# Design review: a nanobody against a halobacterial ArsR-family regulator

Target, an ArsR-family helix-turn-helix transcriptional regulator from Halobacteria (possibly a single domain): MMSLIGDTKLNILLRLREEPTHGYELAQELNISSGYVYQHLDELQEEGMIAVEESESEGRQRTFYRLTENGEMLLEALGE

Starting nanobody: EVQLLESGGGEVQPGGSLRLSCAASGFTFSDYYMSWYRQAPGKQREWVSEIKTDGTTMYAESVKGRFTISRDNAKNTLYLQMSSLRAEDTAVYYCAKIDPSPYYDFGPHWGQGTLVTVKP

Folding the sequences together gives this model.
């Protein structure tokens, strides 16, 4: 079945269901540009399907993305 | 302080060309990926193109073959050569610093933008 939300967004949600991670890692794992993944992350965040969290490591602020309850419900509705 | 200053925008007829520049300072330019995004009025921000530290380029399908991204690491400057411009290319264009590590900085990674208007 072709994805109703687009393949890139579906793959992002599926990966974040496994564990939260950074935009850089998503781009590497999905084999797409970093800028393209951030476009989709912004859209998914605006839609409430993912949330951004910040943490500090070695004095640097790092951004993680995680699946929200709404994101999980969307995956379930899509048969995932 | 990270600063990104876009320039080169303006009005152009369909089929025309423009060259955008982004002057970067406050970071080691050659260590970062650089991207162009654009935002048309009333629309979400759209990724346009990216150039990696090794010079590898990537493009959104809507601009492939018409736009060329490049960088001059000696001048800390990112460029976007736009050709065969169409009405749908009308937008504010932003350059962005992209960290190639798992680190992401929410500070001023965007420039102020430069307006490109393709007249009907």
């Amino acid at each position: 079945m072709m994805s109703l939300i687009g393949d890139t967004k579906l793959n992002i949600l599926l990966r974040l269901r496994e564990e939260p991670t950074h935009g850089y890692e998503l781009a590497q794992e999905l084999n797409i540009s970093s800028g393209y993944v951030y476009q989709h992350l912004d859209e998914l965040q605006e839609e409430g399907m993912i949330a951004v969290e910040e943490s500090e490591s070695e004095g640097r602020q790092r951004t993680f993305y995680r699946l929200t309850e709404n994101g999980e419900m969307l995956l379930e509705a899509l048969g995932e | 302080e990270v600063q990104l200053l876009e320039s080169g925008g303006g009005e152009v007829q369909p089929g025309g060309s423009l060259r955008l520049s982004c002057a970067a300072s406050g970071f080691t330019f050659s260590d970062y990926y650089m991207s162009w995004y654009r935002q048309a009025p009333g629309k979400q921000r759209e990724w346009v193109s990216e150039i990696k530290t090794d010079g590898t380029t990537m493009y959104a399908e809507s601009v492939k073959g018409r736009f060329t991204i490049s960088r001059d690491n000696a001048k800390n400057t990112l460029y976007l050569q736009m050709s065969s411009l169409r009405a749908e290319d009308t937008a504010v264009y932003y350059c962005a610093k992209i960290d190639p590590s798992p680190y992401y900085d929410f500070g001023p990674h965007w420039g102020q933008g430069t307006l490109v208007t393709v007249k009907p």

The site centres on target S33 to Q39, where a loop enters a helix. Binder framework residues Y37 and W47, CDR2 residues E50 and M58, and CDR3 residue I98 meet this stretch, while framework Q44 reaches target E43 and E46. Further along CDR3, the binder touches target H22, Y24 and R62.

Numbering is sequential along each chain, not by an antibody scheme. All structures and binding effects here are computed, not measured.

## 1. Y33T+P102Q+Y103W+Y104S

In CDR3, P102 rests on target H22 and Y24, Y103 lies against R62, and Y104 grazes Q61 and R62. CDR1 residue Y33 brushes target S34. The variant shows poorer predicted binding than the starting design. It has no reliable pose, so no individual mutation can be blamed.

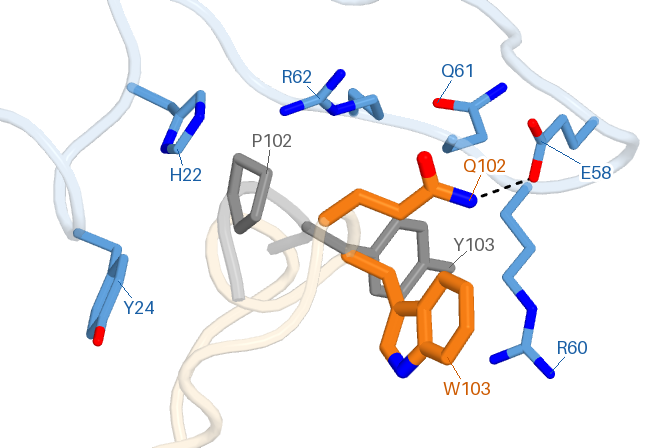
Y103W and P102Q near target H22, Y24 and R62, with old side chains gray, new ones orange and target residues blue. Only one of the repeated predictions is pictured each time, with dashes for its possible hydrogen bonds; the discussion ignores those that don't recur across predictions.

## 2. P102D+Y103P

These mutations replace the binder proline against target H22 and Y24 and the tyrosine against target R62. Bearing both, the binder is predicted to bind less strongly. Its placement is uncertain, but shifting a proline along CDR3 may restrict the backbone unfavorably.

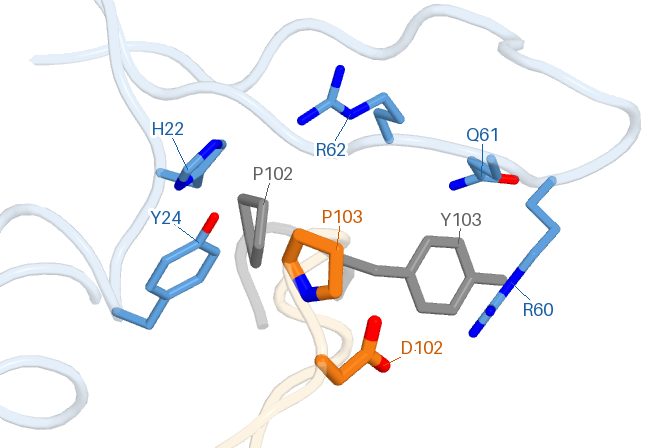
P102D and Y103P beside target H22, Y24 and R62.

## 3. P102S

Only binder P102, which contacts target H22 and Y24, changes. Carrying P102S, the modelled complex appears more stable than the starting one, and this design becomes the current lead.

Serine keeps the contact with target Y24, gives up H22 and hydrogen-bonds through its backbone to R62. Binder Y103 now meets target R60, while D105 and F106 bond to target T63. Removing the proline ring plausibly lets CDR3 settle along the target strand.

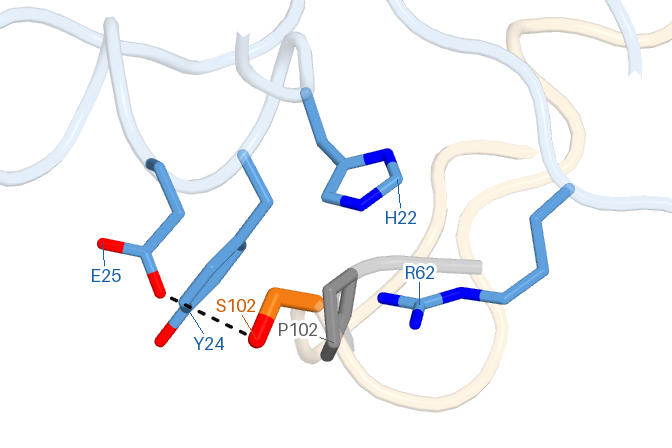
P102S with target H22, Y24, E25 and R62.

## 4. P100W

CDR3 residue P100 only skims target Y24. Checked in silico, P100W looks like a downgrade from the current lead. No dependable pose emerges; tryptophan may be too bulky here, or the loop may need this proline's rigidity.

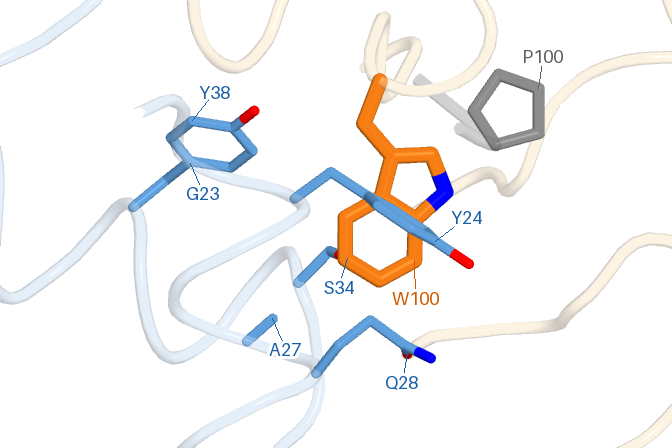
P100W overlaid on the earlier pose, near target Y24, S34 and Y38.

## 5. S35D+S102R+Y103G+F106L

Binder S35, in CDR1, grazes target G35. In CDR3, S102 meets target Y24 and R62, Y103 meets R60, and F106 contacts R60, Q61 and T63. When these mutations are introduced, the predicted complex is much weaker, with no clear arrangement. Losing aromatic surface along the target strand could be responsible, as could either new charge.

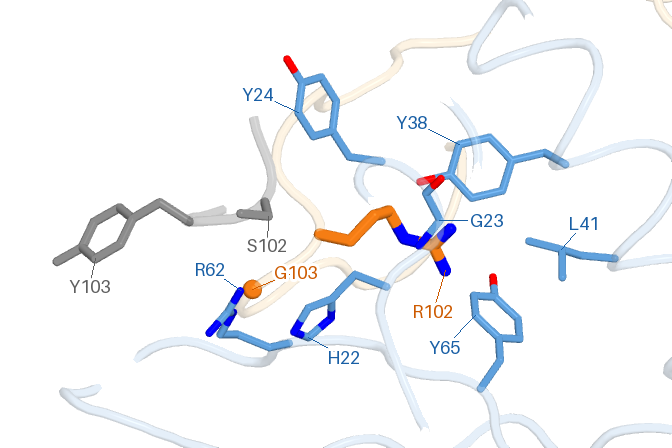
S102R and Y103G overlaid on the earlier pose, near target H22, Y24 and R62.

## 6. E50N+M58N

In CDR2, E50 lies against target S33 and S34 and hydrogen-bonds to the backbone of S34 and G35, while M58 rests on target S33. The variant shows far poorer predicted binding and cannot be placed reliably. A carboxylate suits the free backbone NH groups at the start of a helix, and the shorter, neutral asparagine probably serves them less well. Losing methionine's packing may also contribute.

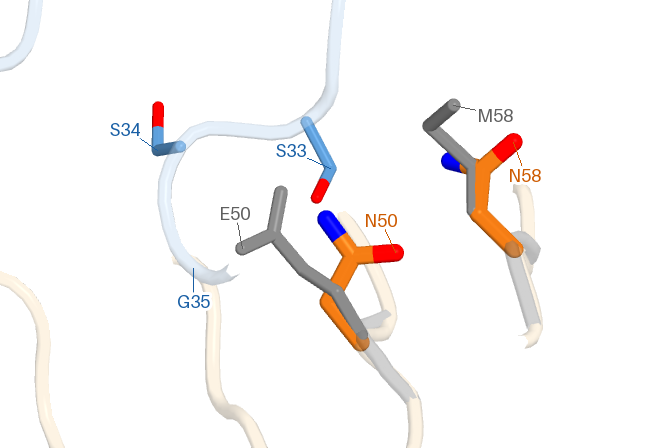
E50N and M58N overlaid on the earlier pose, beside target S33, S34 and G35.

## 7. Y33F+E50D+Y103W+G107A

Binder E50 bonds to the start of the target helix, and Y103 engages target R60. Binder Y33 lightly touches target Y24 and S34, as G107 does target Y38 and T63. With these substitutions, the binder is expected to bind much less strongly, and its pose is unresolved. Aspartate keeps the charge but shortens the reach, which may matter, although the other mutations cloud that reading.

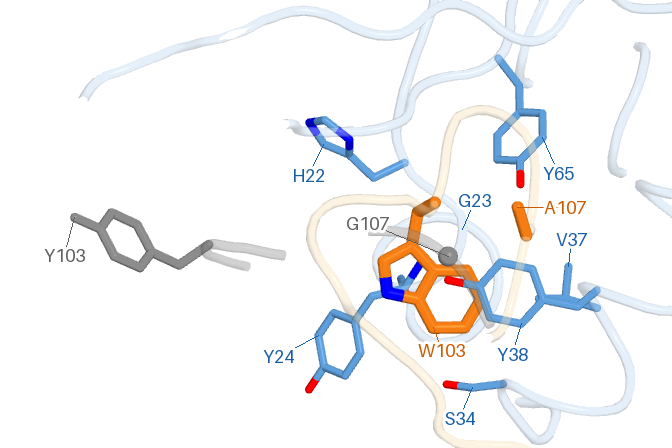
Y103W and G107A overlaid on the earlier pose, near target H22, Y24 and Y38.

## 8. S101V+S102Y

Binder S101 brushes target Y24, while S102 sits against that ring and bonds through its backbone to target R62. Carrying this pair, the modelled complex appears far less stable than the current lead. The new contacts are uncertain, but this part of CDR3 may lack room for larger side chains.

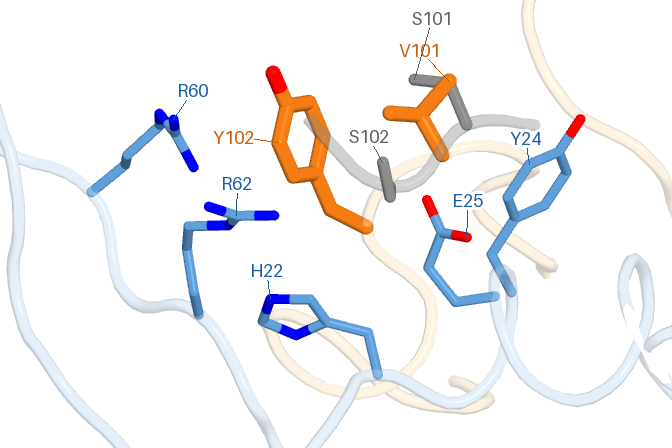
S101V and S102Y overlaid on the earlier pose, near target H22, Y24 and R62.

## 9. E50T+I98Q+P100T+S102R

Binder E50 holds the target backbone at S34 and G35, I98 leans on target Y38, and P100 and S102 border target Y24. In silico, the combination looks like a large downgrade, without a trustworthy pose. Losing the carboxylate and putting a polar amide against target Y38 are both plausible costs, but neither is isolated.

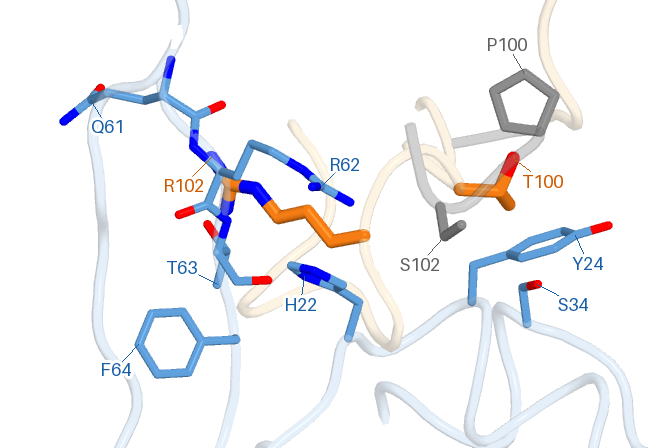
S102R and P100T overlaid on the earlier pose, near target Y24, R62 and T63.

## 10. S102T+G107E

Binder S102 contacts target Y24 and R62, and G107 lies just within reach of target Y38 and T63. When both are replaced, the computed complex is much weaker and its geometry unclear. Threonine adds a branch beside the backbone, while glutamate adds bulk and charge where there was no side chain. Either could disturb the loop's fit.

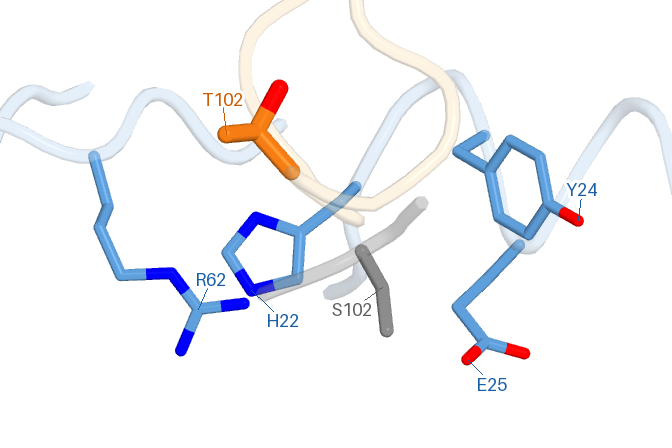
S102T overlaid on the earlier pose, beside target H22, Y24 and R62.

## 11. D105Q+F106L

Binder D105 touches target H22, hydrogen-bonds to G23 and Y38, and pairs backbone to backbone with T63. Binder F106 covers target R60 and Q61, and its backbone also bonds to T63. The variant shows much poorer predicted binding, with no convincing pose. Although the bonds to T63 use the binder's backbone, the short acid and aromatic ring may hold that backbone in position.

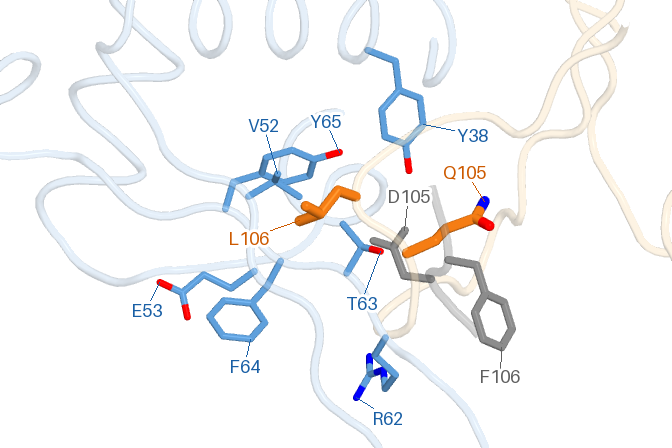
D105Q and F106L overlaid on the earlier pose, near target Y38, R62 and T63.

## 12. I98L+Y103E

Binder I98 rests on target Y38, and Y103 contacts target R60 through packing and a backbone hydrogen bond. Bearing these substitutions, the binder is predicted to bind more strongly. This becomes the current lead, retaining P102S.

L98 spans target S34 and Y38, whereas E103 makes no persistent contact. Elsewhere, binder Y33 settles against target Y24, and D105 gains a salt bridge to target R62. Leucine's different branching may fit the helix better, or E103 may let the loop rearrange; their contributions cannot be separated.

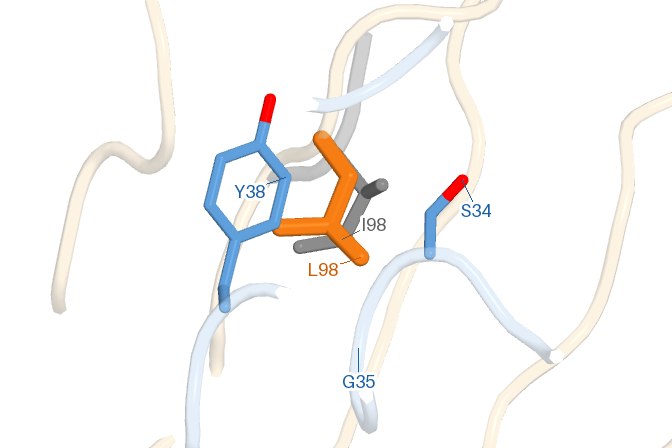
I98L against target S34, G35 and Y38.

## 13. T53P+M58W

In CDR2, T53 has no lasting target contact, while M58 lies on target S33. Carrying both mutations, the modelled complex appears far less stable than the current lead. With no reliable pose, contacts cannot show whether the stiffer backbone or the larger side chain is at fault.

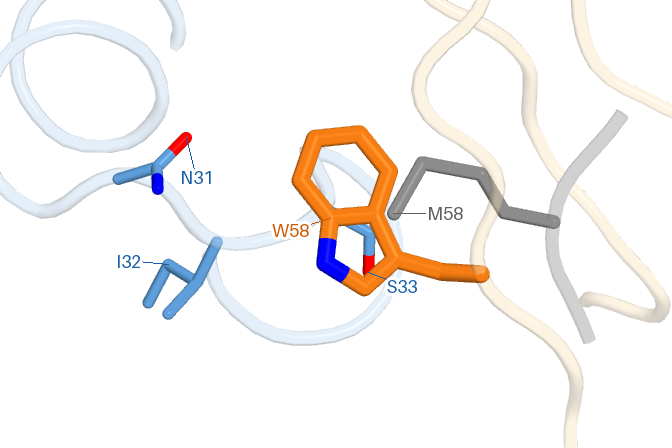
M58W beside target N31, I32 and S33.

## 14. M58W

Binder M58, against target S33, now changes alone. Checked computationally, M58W looks like a large downgrade.

Tryptophan reaches target I32 as well as S33, and other contacts appear, including binder Y104 with target R60. However, binder Y33 leaves target Y24, and D105 loses its salt bridge to target R62. Those distant losses may outweigh the added packing.

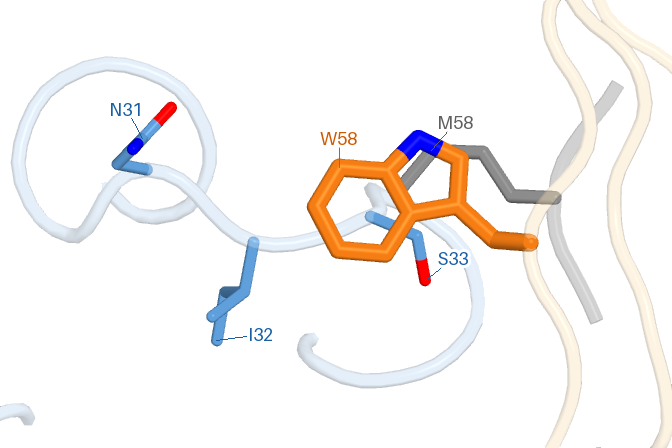
M58W alone, with target N31, I32 and S33.

## 15. K52Q+T53P+T57I+M58W

Of these CDR2 residues, only M58 consistently touches the target, at S33. When all are mutated, the predicted complex is tighter, and the design becomes the current lead.

W58 again covers target I32 and S33, but the Y24 contact and R62 salt bridge survive. Binder Q52, P53 and I57 make no stable target contacts. The only difference from design 13 is K52Q+T57I, so one or both make this combination work. They may reshape CDR2 to accommodate tryptophan, though the contacts do not show how.

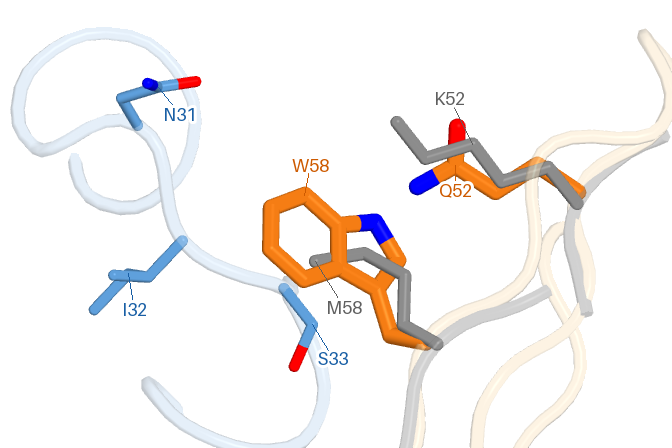
M58W and K52Q with target N31, I32 and S33.

## 16. P100L+S101D

Binder P100 and S101 both skim target Y24. The variant shows far poorer predicted binding than the current lead. Both replacements still only graze Y24, while binder S102 gains contact with target H22 and D105 bonds to target G23 and Y38. These gains do not explain the decline; a less favorable loop conformation is one possibility.

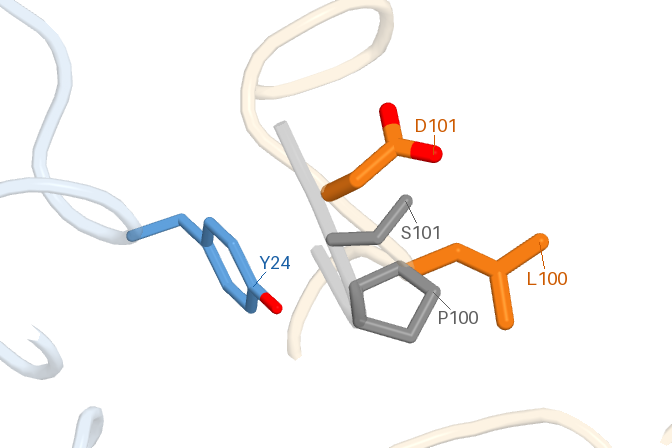
P100L and S101D beside target Y24.

## 17. Y33F+L98F+D105Q+P108A

Binder Y33 rests on target Y24, L98 on S34 and Y38, and P108 on Y38. Binder D105 engages target H22, R62 and T63. With these substitutions, the binder is expected to bind much less strongly.

F33 shifts to target S34, F98 adds target G35, and A108 scarcely reaches Y38. Q105 disengages, and binder E103 takes over its target partners, including the salt bridge. Binder Q44 also loses its bond to target E46. This suggests that CDR3 slips along the target to keep an acid at R62, possibly straining the remaining interface.

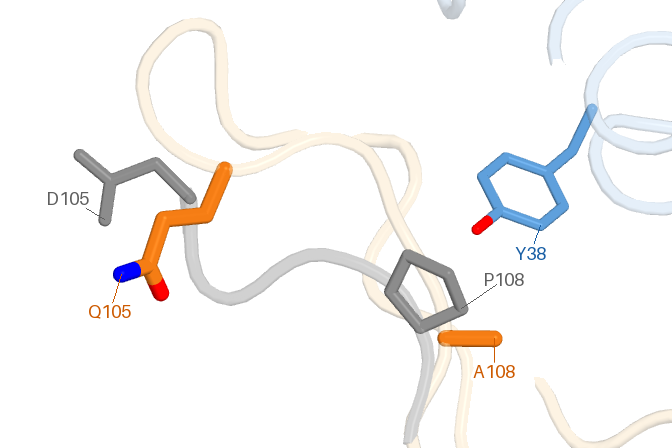
D105Q and P108A near target Y38, with the old binder overlaid on the new pose.

## The resulting design

Design 15 is the best overall, with predicted binding far better than the start and a moderately confident modelled interface. It carries K52Q+T53P+T57I+M58W+I98L+P102S+Y103E.

Final sequence: EVQLLESGGGEVQPGGSLRLSCAASGFTFSDYYMSWYRQAPGKQREWVSEIQPDGTIWYAESVKGRFTISRDNAKNTLYLQMSSLRAEDTAVYYCAKLDPSSEYDFGPHWGQGTLVTVKP

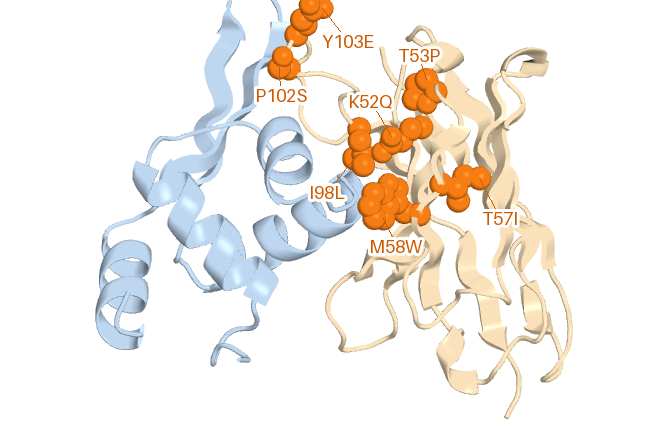
The final complex, with the target pale blue, the binder pale orange and side chains that differ from the start as orange spheres.

## What this target wants

At the target helix, the predictions favor binder E50 bonding to the backbone of S34 and G35, with aliphatic L98 and P108 against target Y38. Framework Y37, Q44 and W47 also carry this part of the interface, though they are never varied.

Around target Y24 and the R60 to T63 strand, the predictions favor binder Y33, a small serine at 102, an acid at 105 facing R62, and an aromatic ring at 106. P102S is the only improvement isolated to one mutation; the other preferences rest on contacts and combined changes.

The predictions argue against replacing binder E50, P100, D105 or G107, or enlarging S101 and S102, again mostly from combined mutations. Tryptophan at 58 is favored only alongside K52Q+T53P+T57I. Added packing appears not to pay when it displaces CDR3 from its hold on target R62.